Side-chain edits in a nanobody against a bacterial type I restriction modification specificity protein

The surface covered by the binder, a nanobody (VHH), consisted largely of loops on a bacterial type I restriction modification DNA specificity domain-containing protein. It mixed aromatic and aliphatic side chains with polar and charged ones.

Target sequence: MVYNESKYNKNWKTMKLSDLGEFARGKSTHRPRNDKNLFEGGGYPLVQTGEIKEANLYITHHTQEYGEFGLQQSKLWDAETLCITIAANIAETALLAYPMCFPDSVVGFKAYKEVSSEKFMYYVFDFIRNSIQNAASGSTQDNINIDYLTSLDFKVPDKIAQDKMVELLSAIDEKILMNSKINDNLPYQSLMVA

Starting binder sequence: QVQLVESGGGLVQAGGSLRLSCAASGRLPPTSIIGWFRQAPGKEREFVAVVYWYGKLTDYAHSVKGRFTISRDNAKNTVYLQMNSLKPEDTAVYYCAVGRTRYRTYYYDYWGQGTQVTVSS

Backbone model:
Amino acid sequence: MVYNESKYNKNWKTMKLSDLGEFARGKSTHRPRNDKNLFEGGGYPLVQTGEIKEANLYITHHTQEYGEFGLQQSKLWDAETLCITIAANIAETALLAYPMCFPDSVVGFKAYKEVSSEKFMYYVFDFIRNSIQNAASGSTQDNINIDYLTSLDFKVPDKIAQDKMVELLSAIDEKILMNSKINDNLPYQSLMVA
Amino acid sequence: QVQLVESGGGLVQAGGSLRLSCAASGRLPPTSIIGWFRQAPGKEREFVAVVYWYGKLTDYAHSVKGRFTISRDNAKNTVYLQMNSLKPEDTAVYYCAVGRTRYRTYYYDYWGQGTQVTVSS
Repeated sequence: MVYNESKYNKNWKTMKLSDLGEFARGKSTHRPRNDKNLFEGGGYPLVQTGEIKEANLYITHHTQEYGEFGLQQSKLWDAETLCITIAANIAETALLAYPMCFPDSVVGFKAYKEVSSEKFMYYVFDFIRNSIQNAASGSTQDNINIDYLTSLDFKVPDKIAQDKMVELLSAIDEKILMNSKINDNLPYQSLMVA
Repeated sequence: QVQLVESGGGLVQAGGSLRLSCAASGRLPPTSIIGWFRQAPGKEREFVAVVYWYGKLTDYAHSVKGRFTISRDNAKNTVYLQMNSLKPEDTAVYYCAVGRTRYRTYYYDYWGQGTQVTVSS
């Protein structure tokens, strides 16, 4: 449970994840999961629990892409969706920097805008992650982990206070794009001409 | 096969403002980023600003932070660079570029022809 006992924000409310936003598991329904046809053509980024765990605030890169067939058995989630893992380590979180797919070991969360935000909930999970993981110790089953996440009580301040907290915290964490890698590369220019 | 057309360049006095536009033709994939670069005579092309086409994450060169703002209008397939508090050092040809993320690096595949910005003292 994350909250701020600021002298200006005494009206904190207890809410469930479902009170804060809509969420659903990702999708990966085709078998075998490594069927080459899923990836033919590419175009739709696929991220998994590892990329979420490695990210700092935003997932800004990917290593796999689904093609059109792969997308049909999955879902392309919008940028700014909060990803929450329910397998490997529960409650690792990150925001999507651009649209991506992810499997059913990951939950996508979209906040009700009048109630909360994806960034606020990122920081909430960041603060309580160790407590969640300790309480979930010994379980690797996704169904148990999603049931546990939905049972949690979140004590949250009003939306204005949430936005203020996000503004302060995100100023430190904003992903810096690698501008040193965006100089003209001769291969780029050659390919563009051909 | 994306084509990019910049506009909005011109001559402006120091302290003034300009708004550059970059119209893209074609469908941009989900991984697309769009950036502005500039090149002054005798200097290497340098990064100015970038935005994810389907997201909100942006970044800026240190020299323009607080003065320049990148934005986009997906309905018009257009990216903008609002340049405020212009300095003579901002004089350059400004290029729009479309690229994408690729494993921990960012490469720009398509470039516009550029638009001249001249800031007089």

All structures and effects described here were computed, and none was confirmed by experiment. Residues were numbered sequentially along each chain, without an antibody numbering scheme. Each step edited the parent, meaning the best design up to that point.

Step 1. The T31V/Y54V/G55I variant's affinity was estimated to be far lower than the parent's. In the parent, T31 of CDR1 rested on target P45 and Y98, while in CDR2, Y54 lay against target P99 and G55 grazed target A79 and A97. The variant could not be placed reliably on the target, and no single edit could be blamed from this step.

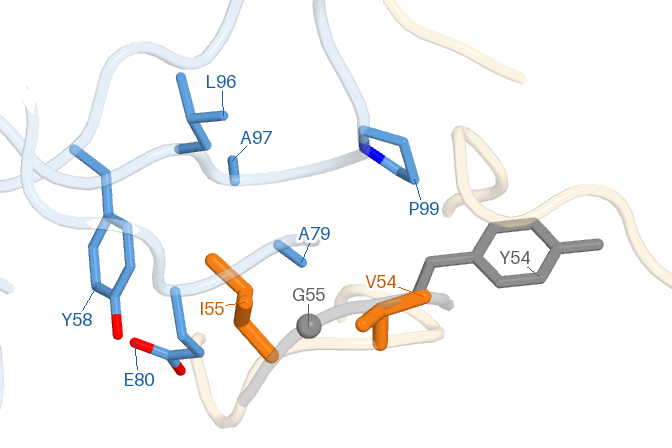
Binder edits G55I and Y54V near target A79, A97 and P99, with old side chains gray, new ones orange and target residues blue. Throughout, dashed lines are the polar contacts of just the one model drawn; the text follows the consensus of the predictions, so the two can differ.

Step 2. R104I/Y106F/Y107R, all in CDR3, left the binder about as potent as the parent in the prediction. R104 had formed a salt bridge with target E54, Y106 had hydrogen-bonded to target T60, and Y107 had leaned on target Y188. These contacts disappeared as the binder shifted, and F106 only brushed target K181 and N185. A new contact between binder P30 and target L76 may have partly compensated. The parent was kept.

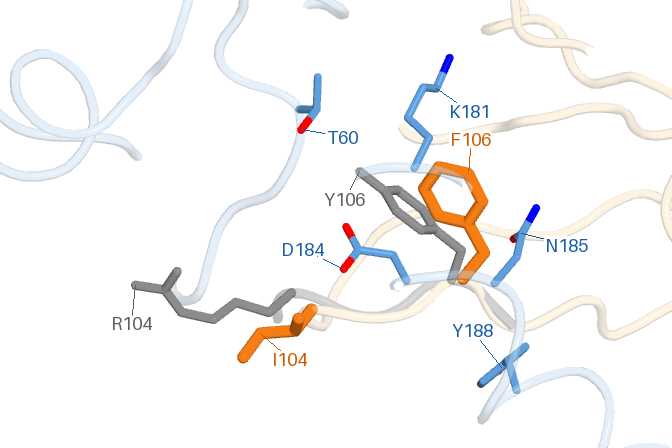
Y106F and R104I near target T60, K181 and N185, with the old binder laid onto the new pose.

Step 3. When introduced alone, Y107I had little effect on predicted binding. Isoleucine did not take over the tyrosine's contact with target Y188, and the repositioned binder lost the salt bridge from its R104 to target E54. Neither interaction therefore seemed essential in this parent, which was retained.

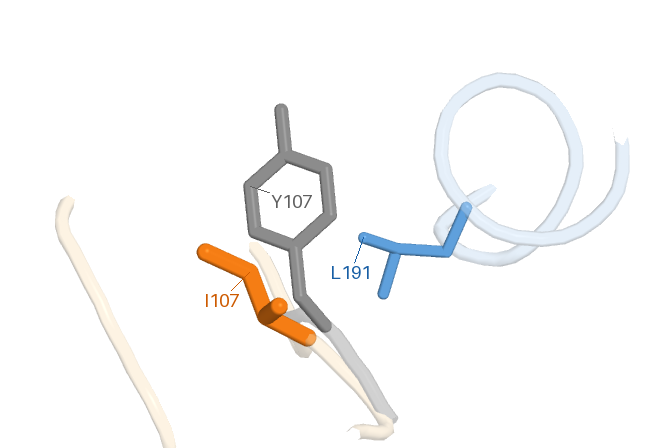
Y107I near target L191, with the old binder laid onto the new pose.

Step 4. The Y54V variant's affinity was computed to fall far below the parent's. With valine replacing the ring that had covered target P99, no dependable binding arrangement emerged. Aromatic rings stack well on proline, and a short, branched side chain probably could not substitute. This edit alone was enough to reproduce the loss in step 1.

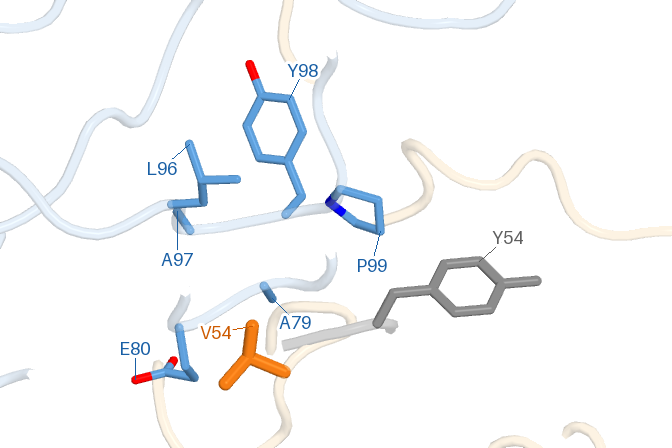
Y54V near target A97, Y98 and P99, with the variant laid onto the earlier design's pose.

Step 5. Y54S was expected to render the binder much less potent than the parent. Serine offered a hydroxyl but no ring to set against target P99, and the model again failed to settle on a complex. Together with step 4, this suggested that the position needed the tyrosine's broad, flat surface.

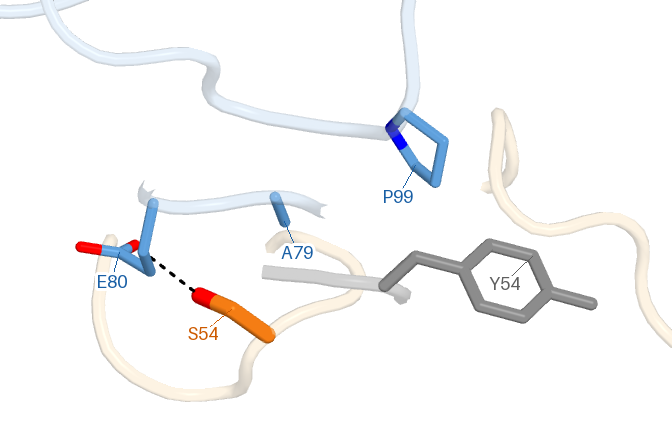
Y54S near target A79, E80 and P99.

Step 6. Introduced into CDR3, R102Y improved predicted binding. The arginine had held no lasting contact, whereas the tyrosine settled against target H62 and T63 as the binder shifted. A relatively rigid ring probably suited this polar loop better than a long, flexible cation. The variant became the parent.

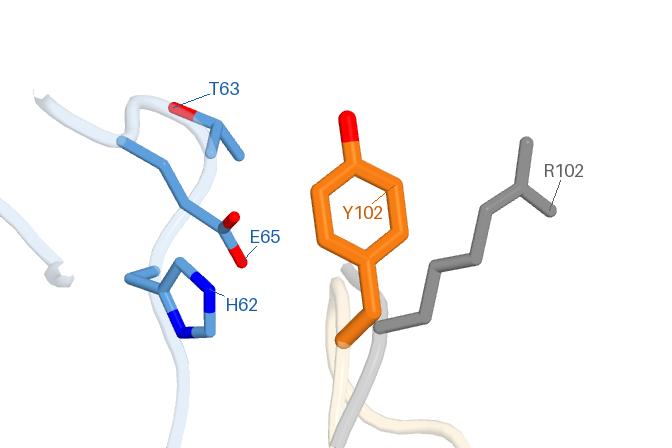
R102Y beside target H62, T63 and E65.

Step 7. The Y52H/Y54K/L57R variant's affinity was estimated to be much weaker than the parent's. In CDR2, Y52 had rested on target A97 and Y98, Y54 on target P99, and L57 on target Y58. The variant had no credible placement. Polar and charged groups probably suited this largely nonpolar patch poorly, although losing Y54 might have sufficed.

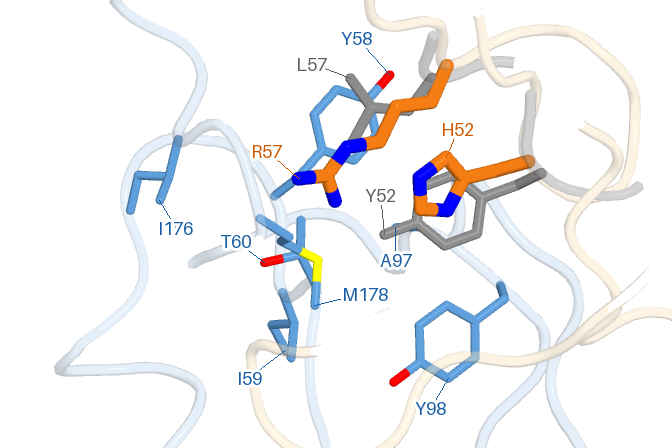
L57R and Y52H near target Y58, A97 and Y98, with the variant laid onto the earlier design's pose.

Step 8. Y107N was predicted to make the binder far less potent than the parent. Y107 had no persistent target contact in this parent, yet the asparagine variant could not be positioned with confidence. The contacts did not explain the result, which contrasted with the tolerance of isoleucine in the earlier parent.

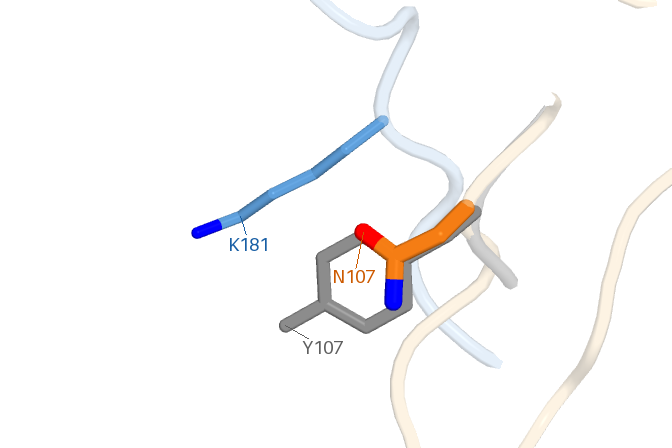
Y107N near target K181, with the variant laid onto the earlier design's pose.

Step 9. Y106R severely impaired modelled binding. The tyrosine had by now come to lie against target S180, while the arginine found no stable partner and the binder moved. Loss of the ring's packing was a plausible cause, perhaps compounded by a positive charge near target K181.

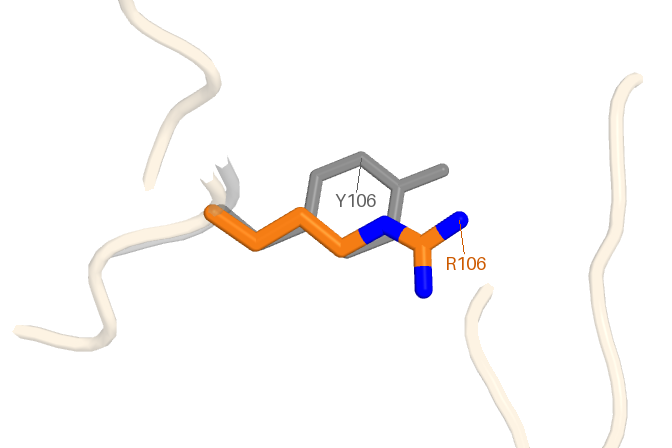
Y106R, with the old binder laid onto the new pose and no target residue close enough to be drawn.

Step 10. The T101V/Y103G/D109L variant's affinity was estimated to exceed the parent's. Within CDR3, V101 kept the threonine's contact with target Y98, and G103 preserved a backbone hydrogen bond to target H62 while giving up the ring's contact with target T63. L109 met target L186 and Y188, where the aspartate had held no lasting contact. In the shifted complex, binder R100 gained a salt bridge to target E65 and rested on target Y188 and L191, while binder K56 lost a backbone hydrogen bond to target E80. Added nonpolar packing and the new charge pair may both have helped, but no edit was isolated. All three were carried forward.

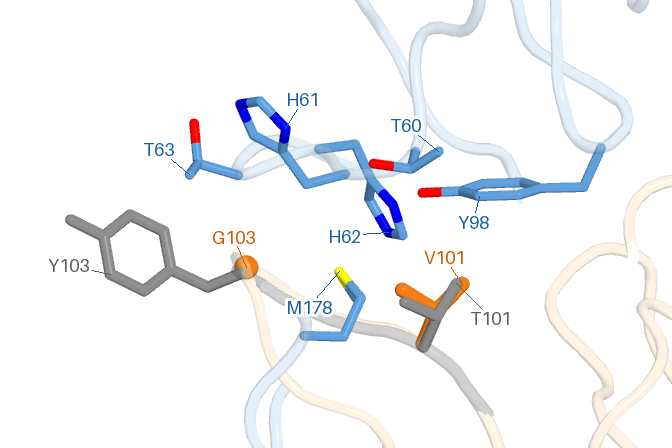
Y103G and T101V near target H62, T63 and Y98.

Step 11. R100H, in CDR3, was computed to leave the binder less potent than the parent. The arginine's salt bridge with target E65, hydrogen bond to the backbone of target Y188, and packing on target Y188 and L191 all vanished. The binder shifted, and its T105 and Y106 also lost packing. Histidine, shorter and mostly neutral, presumably lacked the necessary reach and charge.

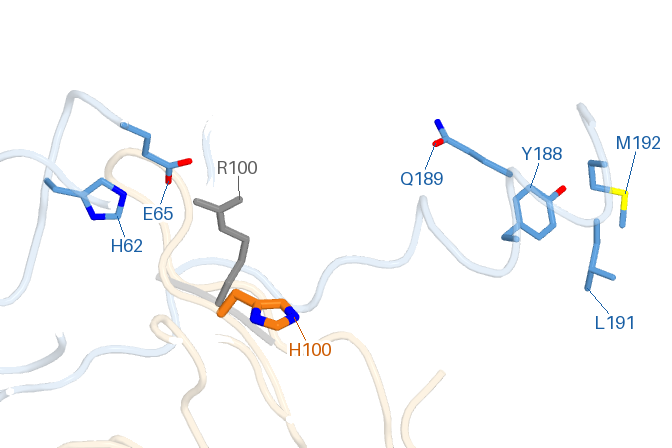
R100H near target E65, Y188 and L191.

Step 12. When introduced into CDR2, Y52G sharply reduced predicted binding. The side chain that had covered target A97 and Y98 was gone, and no reliable complex was obtained. Glycine probably left a gap over this nonpolar surface and may also have loosened the loop.

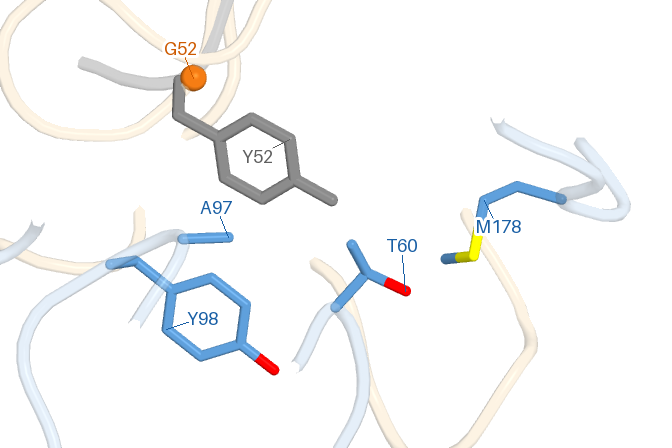
Y52G near target A97, Y98 and M178, with the variant laid onto the earlier design's pose.

Step 13. The Y54W/V101R/L109S variant's affinity was estimated to be far below the parent's. The edits altered the binder's contacts with target P99, target Y98, and target L186 and Y188, respectively, and its placement became uncertain. Because two nonpolar side chains were replaced by charged or polar ones at the same time, the step did not show whether tryptophan could serve at binder position 54.

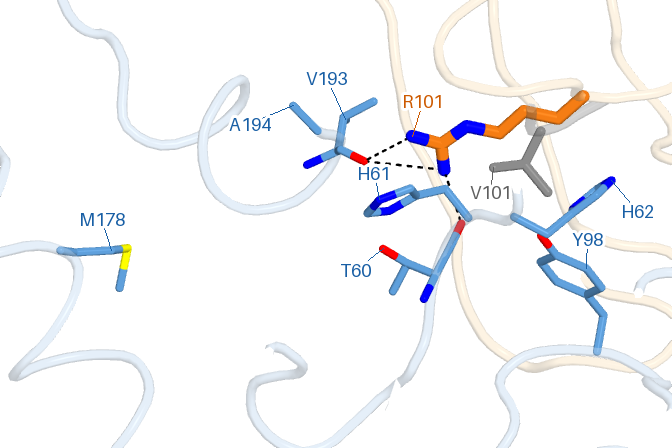
V101R near target H61, Y98 and M178.

Step 14. Y110G, in CDR3, was expected to leave the binder roughly as potent as the parent. Neither the tyrosine nor the glycine engaged the target consistently, although neighbouring binder L109 lost touch with target L186. The ring appeared dispensable, but the edit was not retained.

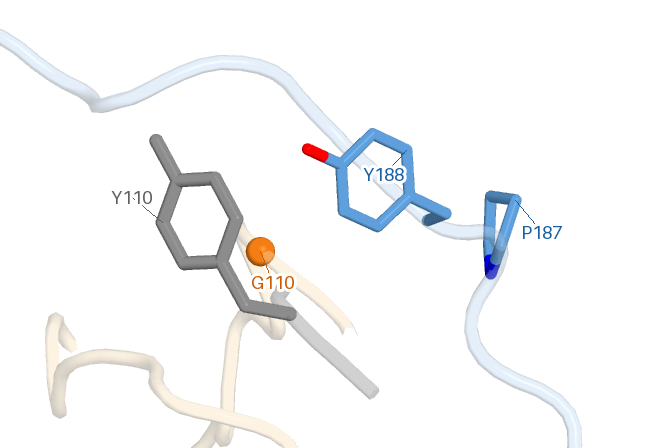
Y110G near target P187 and Y188.

Step 15. Y106G weakened predicted binding. The tyrosine had rested on target M178 while its backbone hydrogen-bonded to that of target N179 and K181. Glycine instead paired with the backbone of target N185 as the binder shifted. Binder R100 lost its packing on target Y188 and L191, and new contacts from binder F37 and T105 apparently did not compensate. The ring may have held CDR3 in register along the target chain.

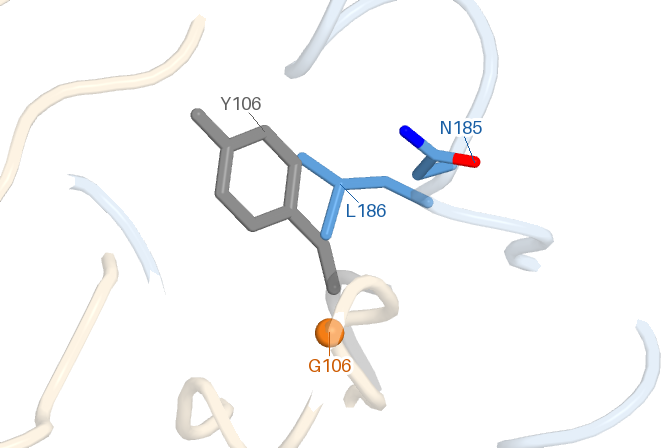
Y106G near target N185 and L186, with the old binder laid onto the new pose.

Step 16. The G55W/R100S/Y106E variant's affinity was computed to be much lower than the parent's. Tryptophan added bulk where glycine had skimmed target A79 and A97, serine removed the charge paired with target E65, and glutamate replaced the ring on target M178. No trustworthy complex resulted. The edits could not be separated, although other replacements of binder R100 and Y106 had already been unfavorable on their own.

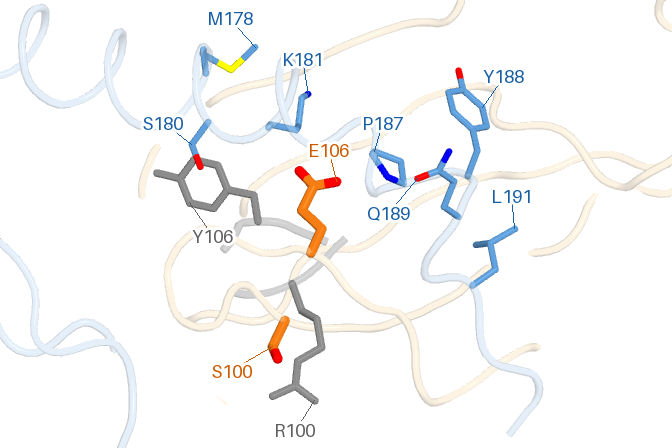
Y106E and R100S near target M178, K181, Y188 and L191.

Step 17. Y52I was predicted to render the binder more potent than the parent. Isoleucine covered target A97 and Y98 just as tyrosine had. Binder P30 gained contact with target L76, while binder Y102 and T105 lost contact with target T63 and N179, respectively. These changes did not clearly explain the gain, but alongside step 12 they suggested that the site needed nonpolar bulk without requiring a ring. The edit was kept.

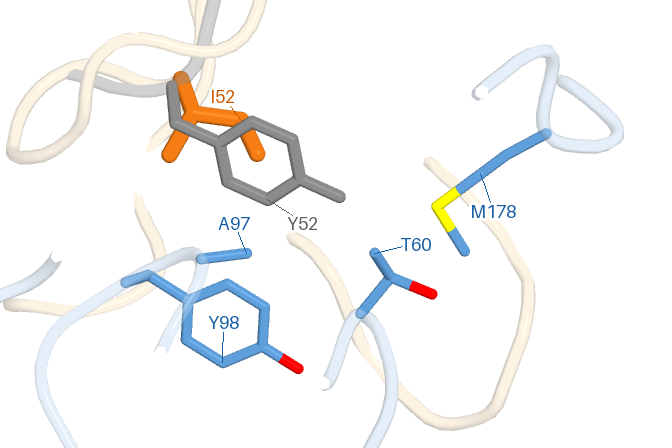
Y52I near target A97, Y98 and M178.

The best design overall carried Y52I/T101V/R102Y/Y103G/D109L. Its interface was modelled with confidence, and its predicted binding was far better than that of the starting design.

Final binder sequence: QVQLVESGGGLVQAGGSLRLSCAASGRLPPTSIIGWFRQAPGKEREFVAVVIWYGKLTDYAHSVKGRFTISRDNAKNTVYLQMNSLKPEDTAVYYCAVGRVYGRTYYYLYWGQGTQVTVSS

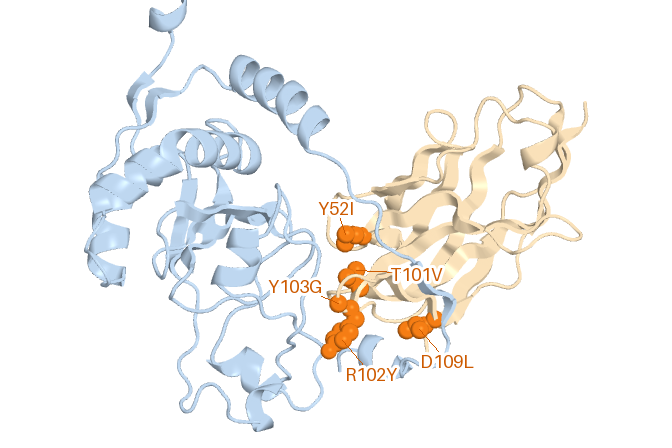
The whole final complex, with the target pale blue, the binder pale orange and side chains that differ from the start as orange spheres.

The predictions favored nonpolar coverage of target A97, Y98 and P99, provided by binder I52, V101 and Y54, with support from P30 and T31. Binder position 54 did best with tyrosine, and position 52 with isoleucine. Along the target loop around H62, they favored tyrosine at binder position 102, which finally rested on target E65, and a long cation at position 100 to pair with that glutamate. They also favored an aromatic residue at binder position 106, lying on target M178 with its backbone paired to target N179 and K181. Binder L109 suited target L186 and L191, although it and V101 were only introduced together with G103. The salt bridge from binder R104 to target E54 persisted but had appeared dispensable early on, and binder Y110 contributed little. The predictions disfavored small residues at binder positions 52 and 54, histidine at 100, arginine or glycine at 106, and asparagine at 107.